# How a Nanobody Meets a MIP18 Family-Like Domain

The target is a MIP18 family-like domain-containing protein, possibly just one domain of it. Its binding site combines a methionine-rich helix with a nearby loop.

Target sequence: MVSETAVYEVLKGCYDPEIPINVVDLGLVYGVAVDGDAVIIDLTLTSVGCPLAGEVVAQVREAAKSLEGVSEATVNLVWSPPWMPNMASEEGKQMLSMMGVPI

Starting nanobody, 118 residues: EVQLVESGGGLVQPGRSLTLSCAASGFPFPLSHEGWYRQAPGKQRELVAAINGDGARYADSVKGRFTISRDNAKNSIYLQMNSLRPEDTALYYCAAVELVGGRLSLYWGQGTQVTVSS

This is the structural model for those sequences.
């Protein structure tokens, strides 16, 4: 049985192409659910209409599927609540601050 | 091995100056951003100054008093701290962001203590 913790760890290898911080530290993963061998991920992006959205979704789906015990991974793009920089982890906030993004 | 090594901290009287230094070594790729953070007891770590190829940025609380600079030949950054106040008392950290393959990594030094007191 795959754990939610294992899913979050593998997702730290997935990066936003506009703000090249991993999706977990950037605060883009709104939720992870595990149902047997199926993983469901609620993912947002830093902006609506990102032309690379499909690539980020594919990256996240394939990372989750790479986990032992996972046969299905579903990524739901969600837009509510809208992403804000204050949703980032402490490390994500420090990177954003260094890069000049207001928190 | 990747290292950031700070120096120059100490105990000084209000109104005096200090220069902090940070030497970077062991980074196989160019650093995209470098800077100084500080953390006072009971407070969150805050950005003090940052520098990249486009210039320098400062926290409002230090603007006009502190200057960040970079020496590319020595792979080092500096923080000139003038007109020090007791509220500048903190552990000062050097930080760097490395960009490799479209991925950012943040690195920290161990910190150098600055104490401003009568």
């Amino acid at each position: 049985m795959v754990s939610e913790t294992a899913v979050y760890e593998v997702l730290k290898g997935c990066y936003d192409p506009e703000i090249p911080i991993n999706v977990v530290d950037l605060g883009l993963v709104y939720g992870v659910a595990v149902d047997g061998d199926a993983v469901i991920i609620d993912l947002t992006l830093t902006s609506v209409g990102c032309p690379l959205a499909g690539e980020v979704v594919a990256q996240v789906r394939e990372a989750a599927k790479s986990l032992e015990g996972v046969s299905e991974a579903t990524v739901n793009l969600v837009w509510s609540p809208p992403w804000m920089p204050n949703m980032a982890s402490e490390e994500g906030k420090q990177m954003l601050s260094m890069m000049g993004v207001p928190i | 091995e990747v290292q950031l090594v700070e120096s120059g901290g100490g105990l000084v009287q209000p109104g005096r100056s200090l220069t902090l230094s940070c030497a970077a070594s062991g980074f196989p790729f160019p650093l995209s951003h470098e800077g100084w953070y500080r953390q006072a007891p009971g407070k969150q770590r805050e950005l003090v100054a940052a520098i990249n190829g486009d210039g320098a940025r400062y926290a409002d609380s230090v603007k006009g008093r502190f200057t960040i600079s970079r020496d590319n030949a020595k792979n080092s950054i500096y923080l000139q701290m003038n007109s020090l106040r007791p509220e500048d008392t903190a552990l000062y950290y050097c930080a760097a962001v490395e960009l490799v393959g479209g991925r950012l990594s943040l690195y920290w030094g161990q910190g150098t203590q600055v104490t401003v007191s009568s």

Every structure here is a computed model of target and binder, and every outcome is a prediction rather than a measurement. Numbering is sequential along each chain, without an antibody scheme.

At the start, the binder's His33, Tyr37, Leu47, Arg57, Val97, Leu106 and Trp108 meet the target helix from Gln94 to Met99. CDR3, the binder's third recognition loop, also reaches target Tyr15 and Pro20. Each mutant is compared with the parent sequence, meaning the best design so far.

## CDR3 and CDR2 at the edges of the site

Does L99D improve binding to the target? Yes, it is predicted to. In CDR3, Leu99 rests against target Pro20, whereas aspartate makes no steady target contact in this model. Losing a contact does not explain a gain, but perhaps this partly exposed position suits a charged group. L99D is carried forward.

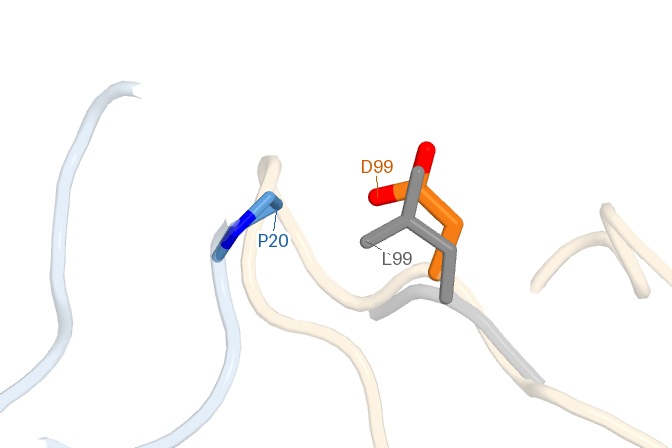
L99D beside target Pro20, with the old side chain in gray, the new one in orange and the target in blue. Throughout, dashed lines are the polar contacts of just the one model drawn; the text goes by what most predictions agree on, which may be fewer bonds.

Is R57Q worth making? Probably not; binding is predicted to fall. In CDR2, Arg57 hydrogen-bonds to the backbone of target Ser97 and Met98. Glutamine keeps only the Met98 bond, and a backbone hydrogen bond from binder Arg45 to target Gln94 also disappears. Arginine's length and multiple donors probably let it bridge both residues, and it stays.

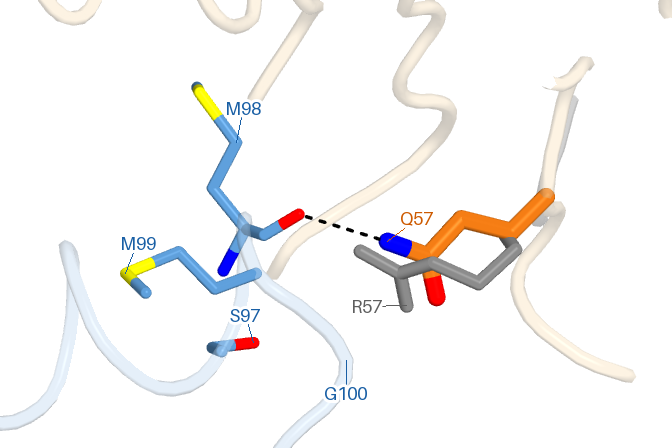
R57Q with target Ser97, Met98, Met99 and Gly100.

## The CDR3 turn and the target loop

Does binding drop with G102D? Yes, it drops steeply in the prediction. Binder Gly102 only grazes target Pro20; aspartate finds no lasting contact, and the nanobody docks differently. Glycine may permit a turn that aspartate strains, so the parent sequence is kept.

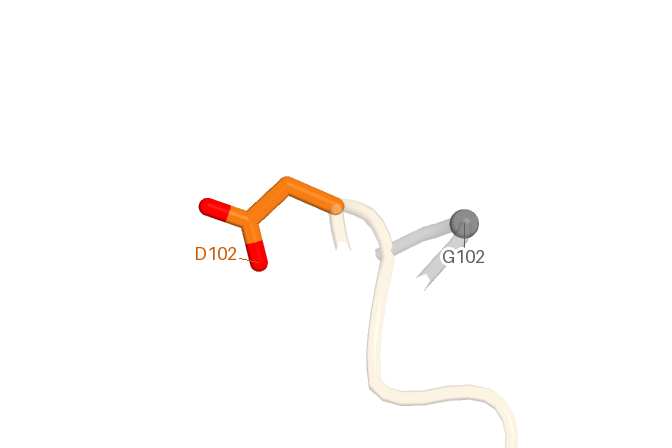
G102D, with the old binder laid onto the new pose and no target residue near enough to draw.

How does the L104G mutant bind compared with the parent sequence? It is predicted to bind more tightly. Binder Leu104 lies against target Pro20 and Met99; glycine gives up that packing but keeps the backbone-to-backbone hydrogen bond with Pro20.

Elsewhere, binder Val97 gains target Met95 and Met99, and binder Leu47 regains target Ser97, while target Gln94 loses its packing with binder Tyr37 and its bond with binder Arg45. Removing bulk may let CDR3 settle against the helix. L104G joins L99D.

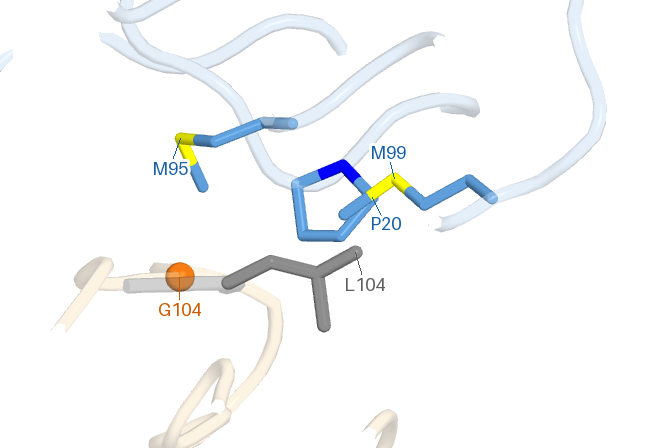
L104G with target Pro20, Met95 and Met99.

Does G104K improve binding? No, predicted binding is far worse. The backbone bond from binder Gly104 to target Pro20 is lost, and lysine lies against target Glu18 in a different docking arrangement. Since both leucine and lysine trail glycine, this position seems to favor smallness or backbone freedom. Gly104 stays.

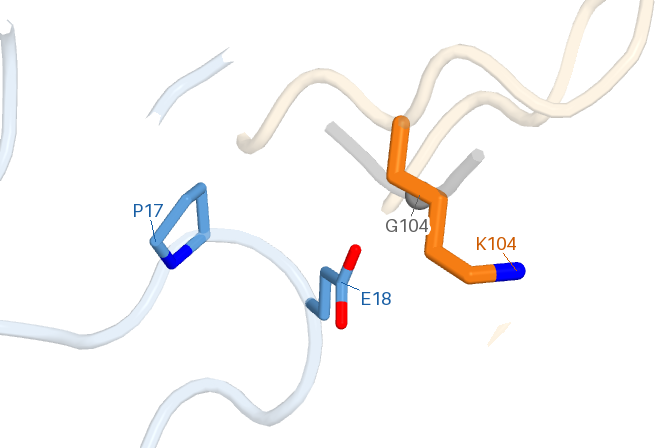
G104K with target Pro17 and Glu18, the old binder superimposed on the new pose.

## Facing the methionines

Is G35P worth a try? Probably not; a large loss of binding is predicted. Gly35, in CDR1, makes only glancing contact with target Met98. Proline meets target Met99 instead, and the binder sits differently. Its ring restricts the backbone and removes an amide hydrogen, which may distort this strand. The edit is dropped.

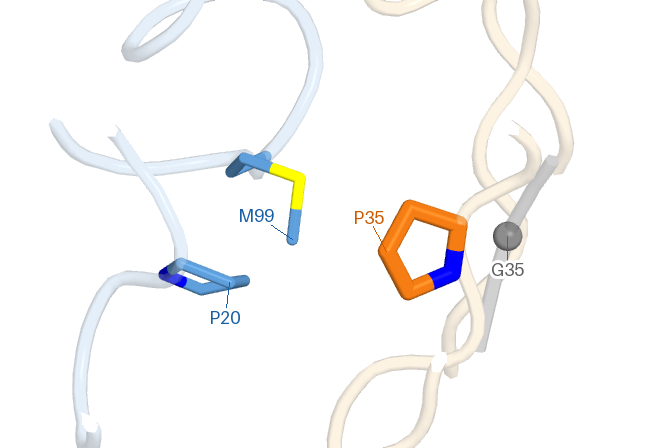
G35P with target Pro20 and Met99, the old binder laid onto the new pose.

Does binding fall with V97I? No, it is predicted to climb. In CDR3, Val97 touches target Met95 and Met99. Isoleucine keeps both and adds Met98, while binder Tyr37 again packs against target Gln94. One extra carbon plausibly fills space among these flexible, nonpolar methionines. The parent sequence now carries V97I/L99D/L104G.

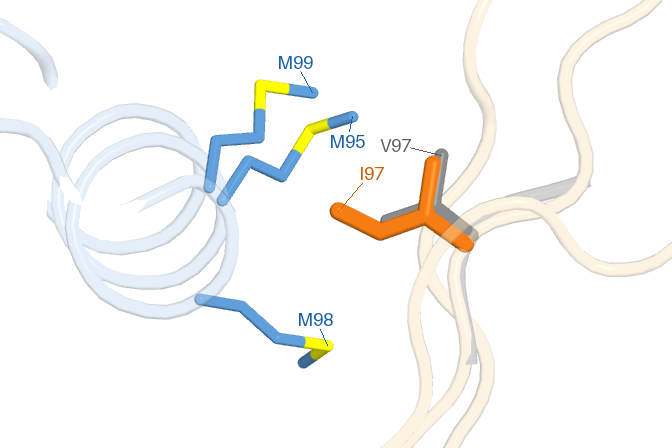
V97I with target Met95, Met98 and Met99.

## CDR3 from the target loop to the helix

How does the R103Y mutant compare? It is expected to bind far more weakly. Binder Arg103 leans on target Tyr15 and hydrogen-bonds to the backbone of target Gly13. Tyrosine preserves only the Tyr15 contact, suggesting that packing cannot replace arginine's reach to the backbone. Arg103 is retained.

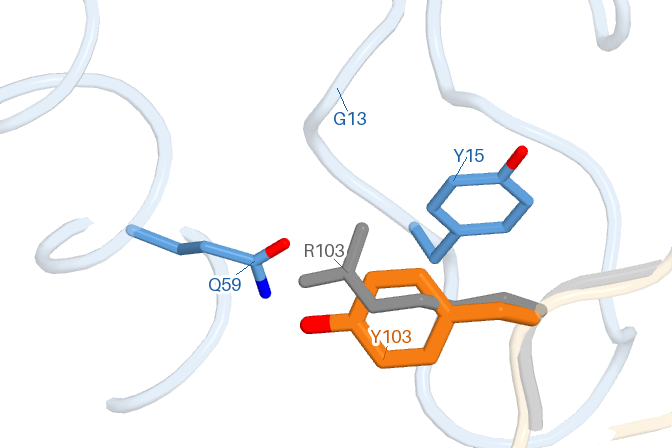
R103Y with target Gly13, Tyr15 and Gln59.

Does L106K strengthen binding? No, it makes predicted binding much worse. Binder Leu106 sits against target Glu91 and Met95. Lysine might seem a good partner for the glutamate, but the mutant yields no reliable model of the complex, so its contacts cannot be read. Partly burying a charge is one possible cost. Leucine remains.

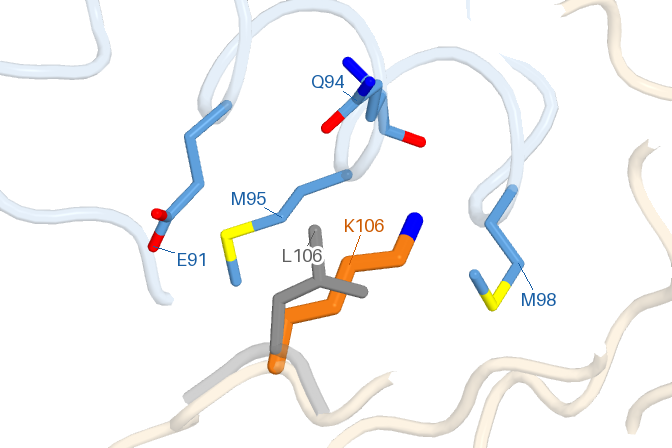
L106K placed on the earlier design's pose, with target Glu91, Gln94, Met95 and Met98.

Is S105T worthwhile? Not for binding; little change is expected. Serine and threonine at this binder position both just brush target Met95, so the added methyl group apparently finds little to do. The parent sequence keeps serine.

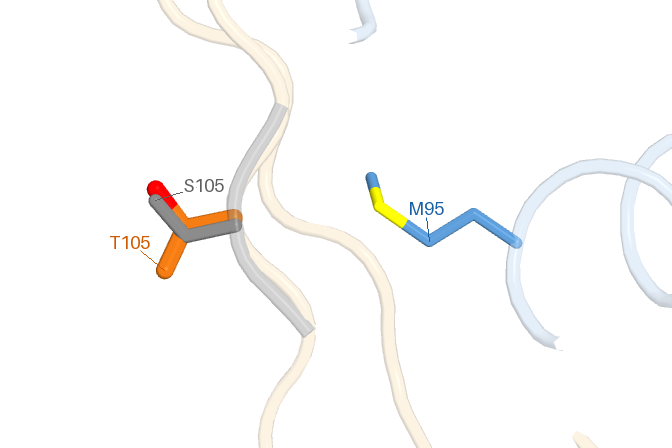
S105T beside target Met95.

Does binding drop with L106V? Yes, the predicted drop is large. Like leucine, the binder's valine contacts target Glu91 and Met95, but binder Tyr37 loses its packing against target Gln94. Taken with the lysine mutant, this suggests that the position needs leucine's reach and shape as well as its nonpolar character. The edit is set aside.

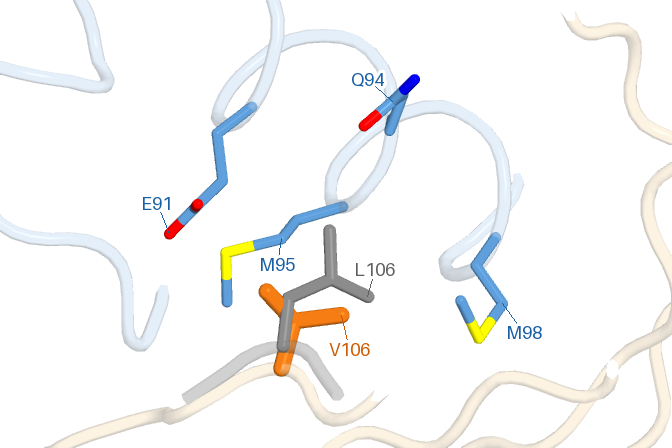
L106V with target Glu91, Gln94, Met95 and Met98.

## Around target Met98 and Pro20

How does the A50F mutant bind relative to the parent sequence? Far more weakly, the prediction says. Ala50, in CDR2, nestles against target Met98, and with phenylalanine the binder cannot be placed with confidence. The ring probably crowds a space that fits a methyl group, so alanine stays.

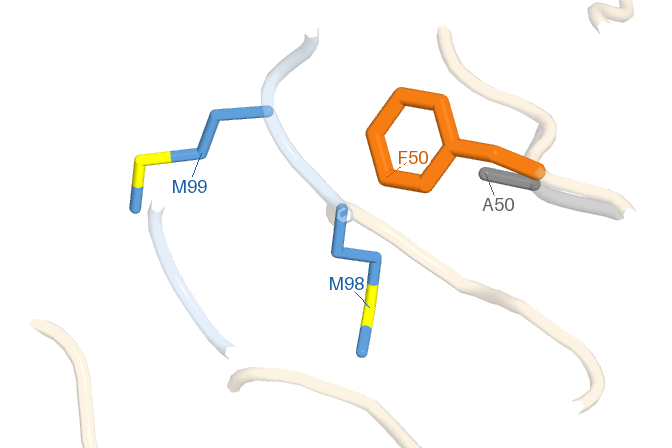
A50F placed on the earlier design's pose, with target Met98 and Met99.

Does D99M improve binding? No, it is predicted to weaken it. In the current parent sequence, binder Asp99 does rest against target Pro20, and methionine does likewise, so contacts do not explain the difference. Both leucine and methionine fare worse than aspartate, consistent with a preference for something short or polar. Asp99 is kept.

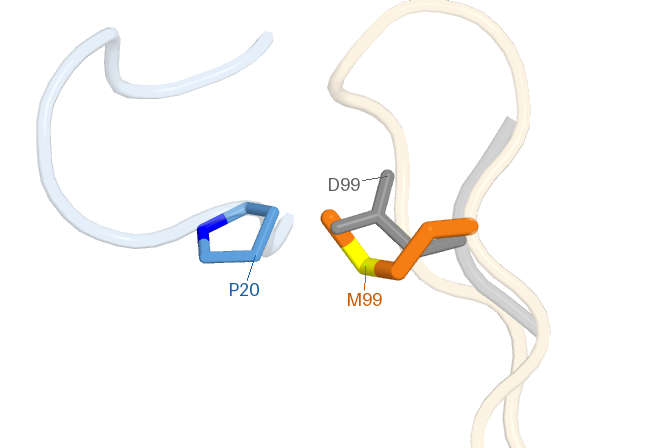
D99M beside target Pro20.

Is A95D worth making? Probably not; binding is predicted to fall sharply. Binder Ala95, at the base of CDR3, scarcely reaches target Met98, and the aspartate mutant has no dependable docked structure. A charge may be hard to accommodate in so sheltered a spot. Alanine remains.

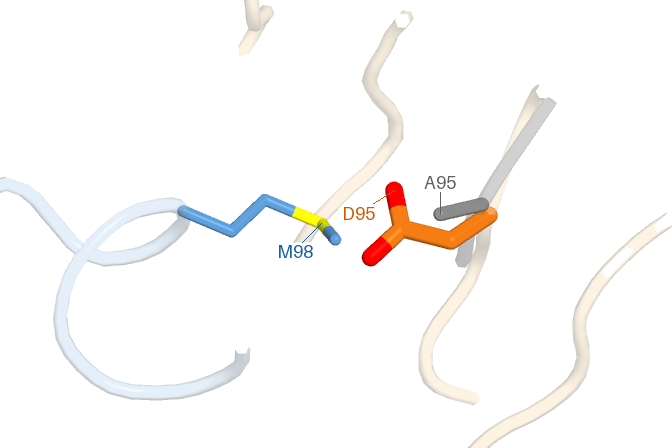
A95D placed on the earlier design's pose, with target Met98.

## Along CDR1

Does binding drop with H33L? Yes, computed binding drops a long way. Binder His33 presses against target Met98 and Met99. Leucine touches both too, but the binder shifts and its Leu106 loses target Glu91. Histidine's flat, polar ring may seat the nanobody in a way that a branched hydrocarbon cannot. His33 stays.

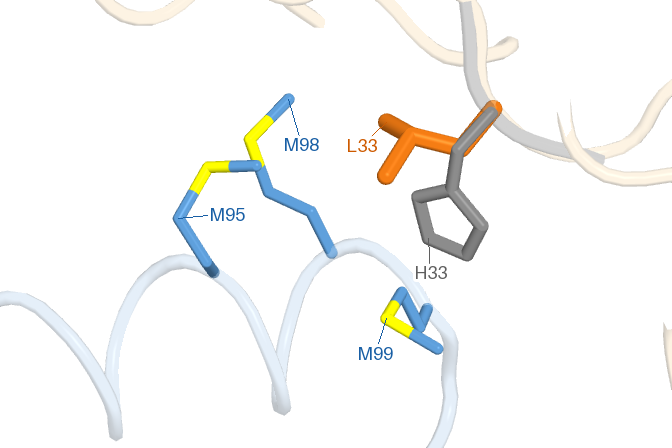
H33L with target Met95, Met98 and Met99, the old binder overlaid on the new pose.

How does the P30S mutant compare? It is predicted to bind about as the parent sequence does. Neither proline nor serine at this binder position holds a contact with the target, which probably explains the indifference. The edit is not adopted.

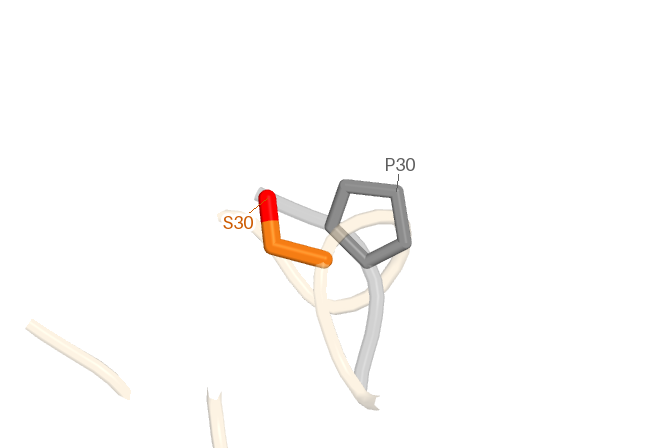
P30S, with no target residue close enough to draw.

## The whole interface

The best design overall carries V97I/L99D/L104G. It is predicted to bind far better than the starting nanobody, and its interface is modelled with confidence.

Final sequence: EVQLVESGGGLVQPGRSLTLSCAASGFPFPLSHEGWYRQAPGKQRELVAAINGDGARYADSVKGRFTISRDNAKNSIYLQMNSLRPEDTALYYCAAIEDVGGRGSLYWGQGTQVTVSS

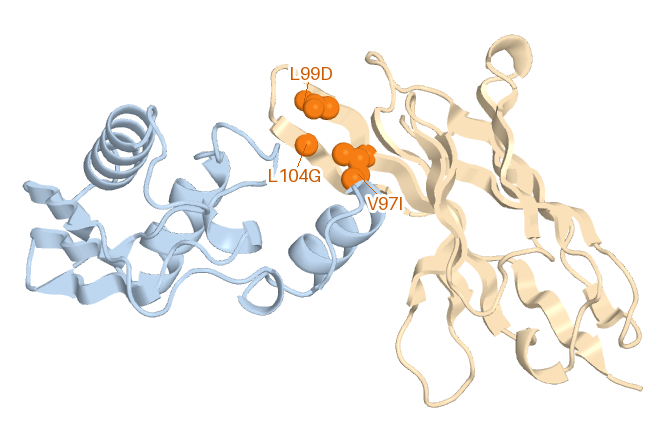
The final complex, with the target in pale blue, the binder in pale orange and side chains that differ from the start as orange spheres.

So what does this target want from a binder? At its methionines, the predictions favor closely fitted side chains: the binder's Ile97, Leu106 and His33, with small Gly35, Ala50 and Ala95 leaving room. The binder's Tyr37, Leu47 and Trp108 also line the helix, although no mutant tests them.

Around that core, they favor binder Arg57 and Arg103, whose long side chains hydrogen-bond to the target backbone. Near target Pro20, they favor the binder's flexible Gly102 and Gly104, and Asp99 over a longer nonpolar residue.

They argue against charge at binder positions 95, 102, 104 and 106, bulk at 50 and 104, proline at 35, and replacing either arginine. Nor is being nonpolar enough, as leucine at 33 and valine at 106 suggest: the predictions favor side chains of the size and shape that each space allows.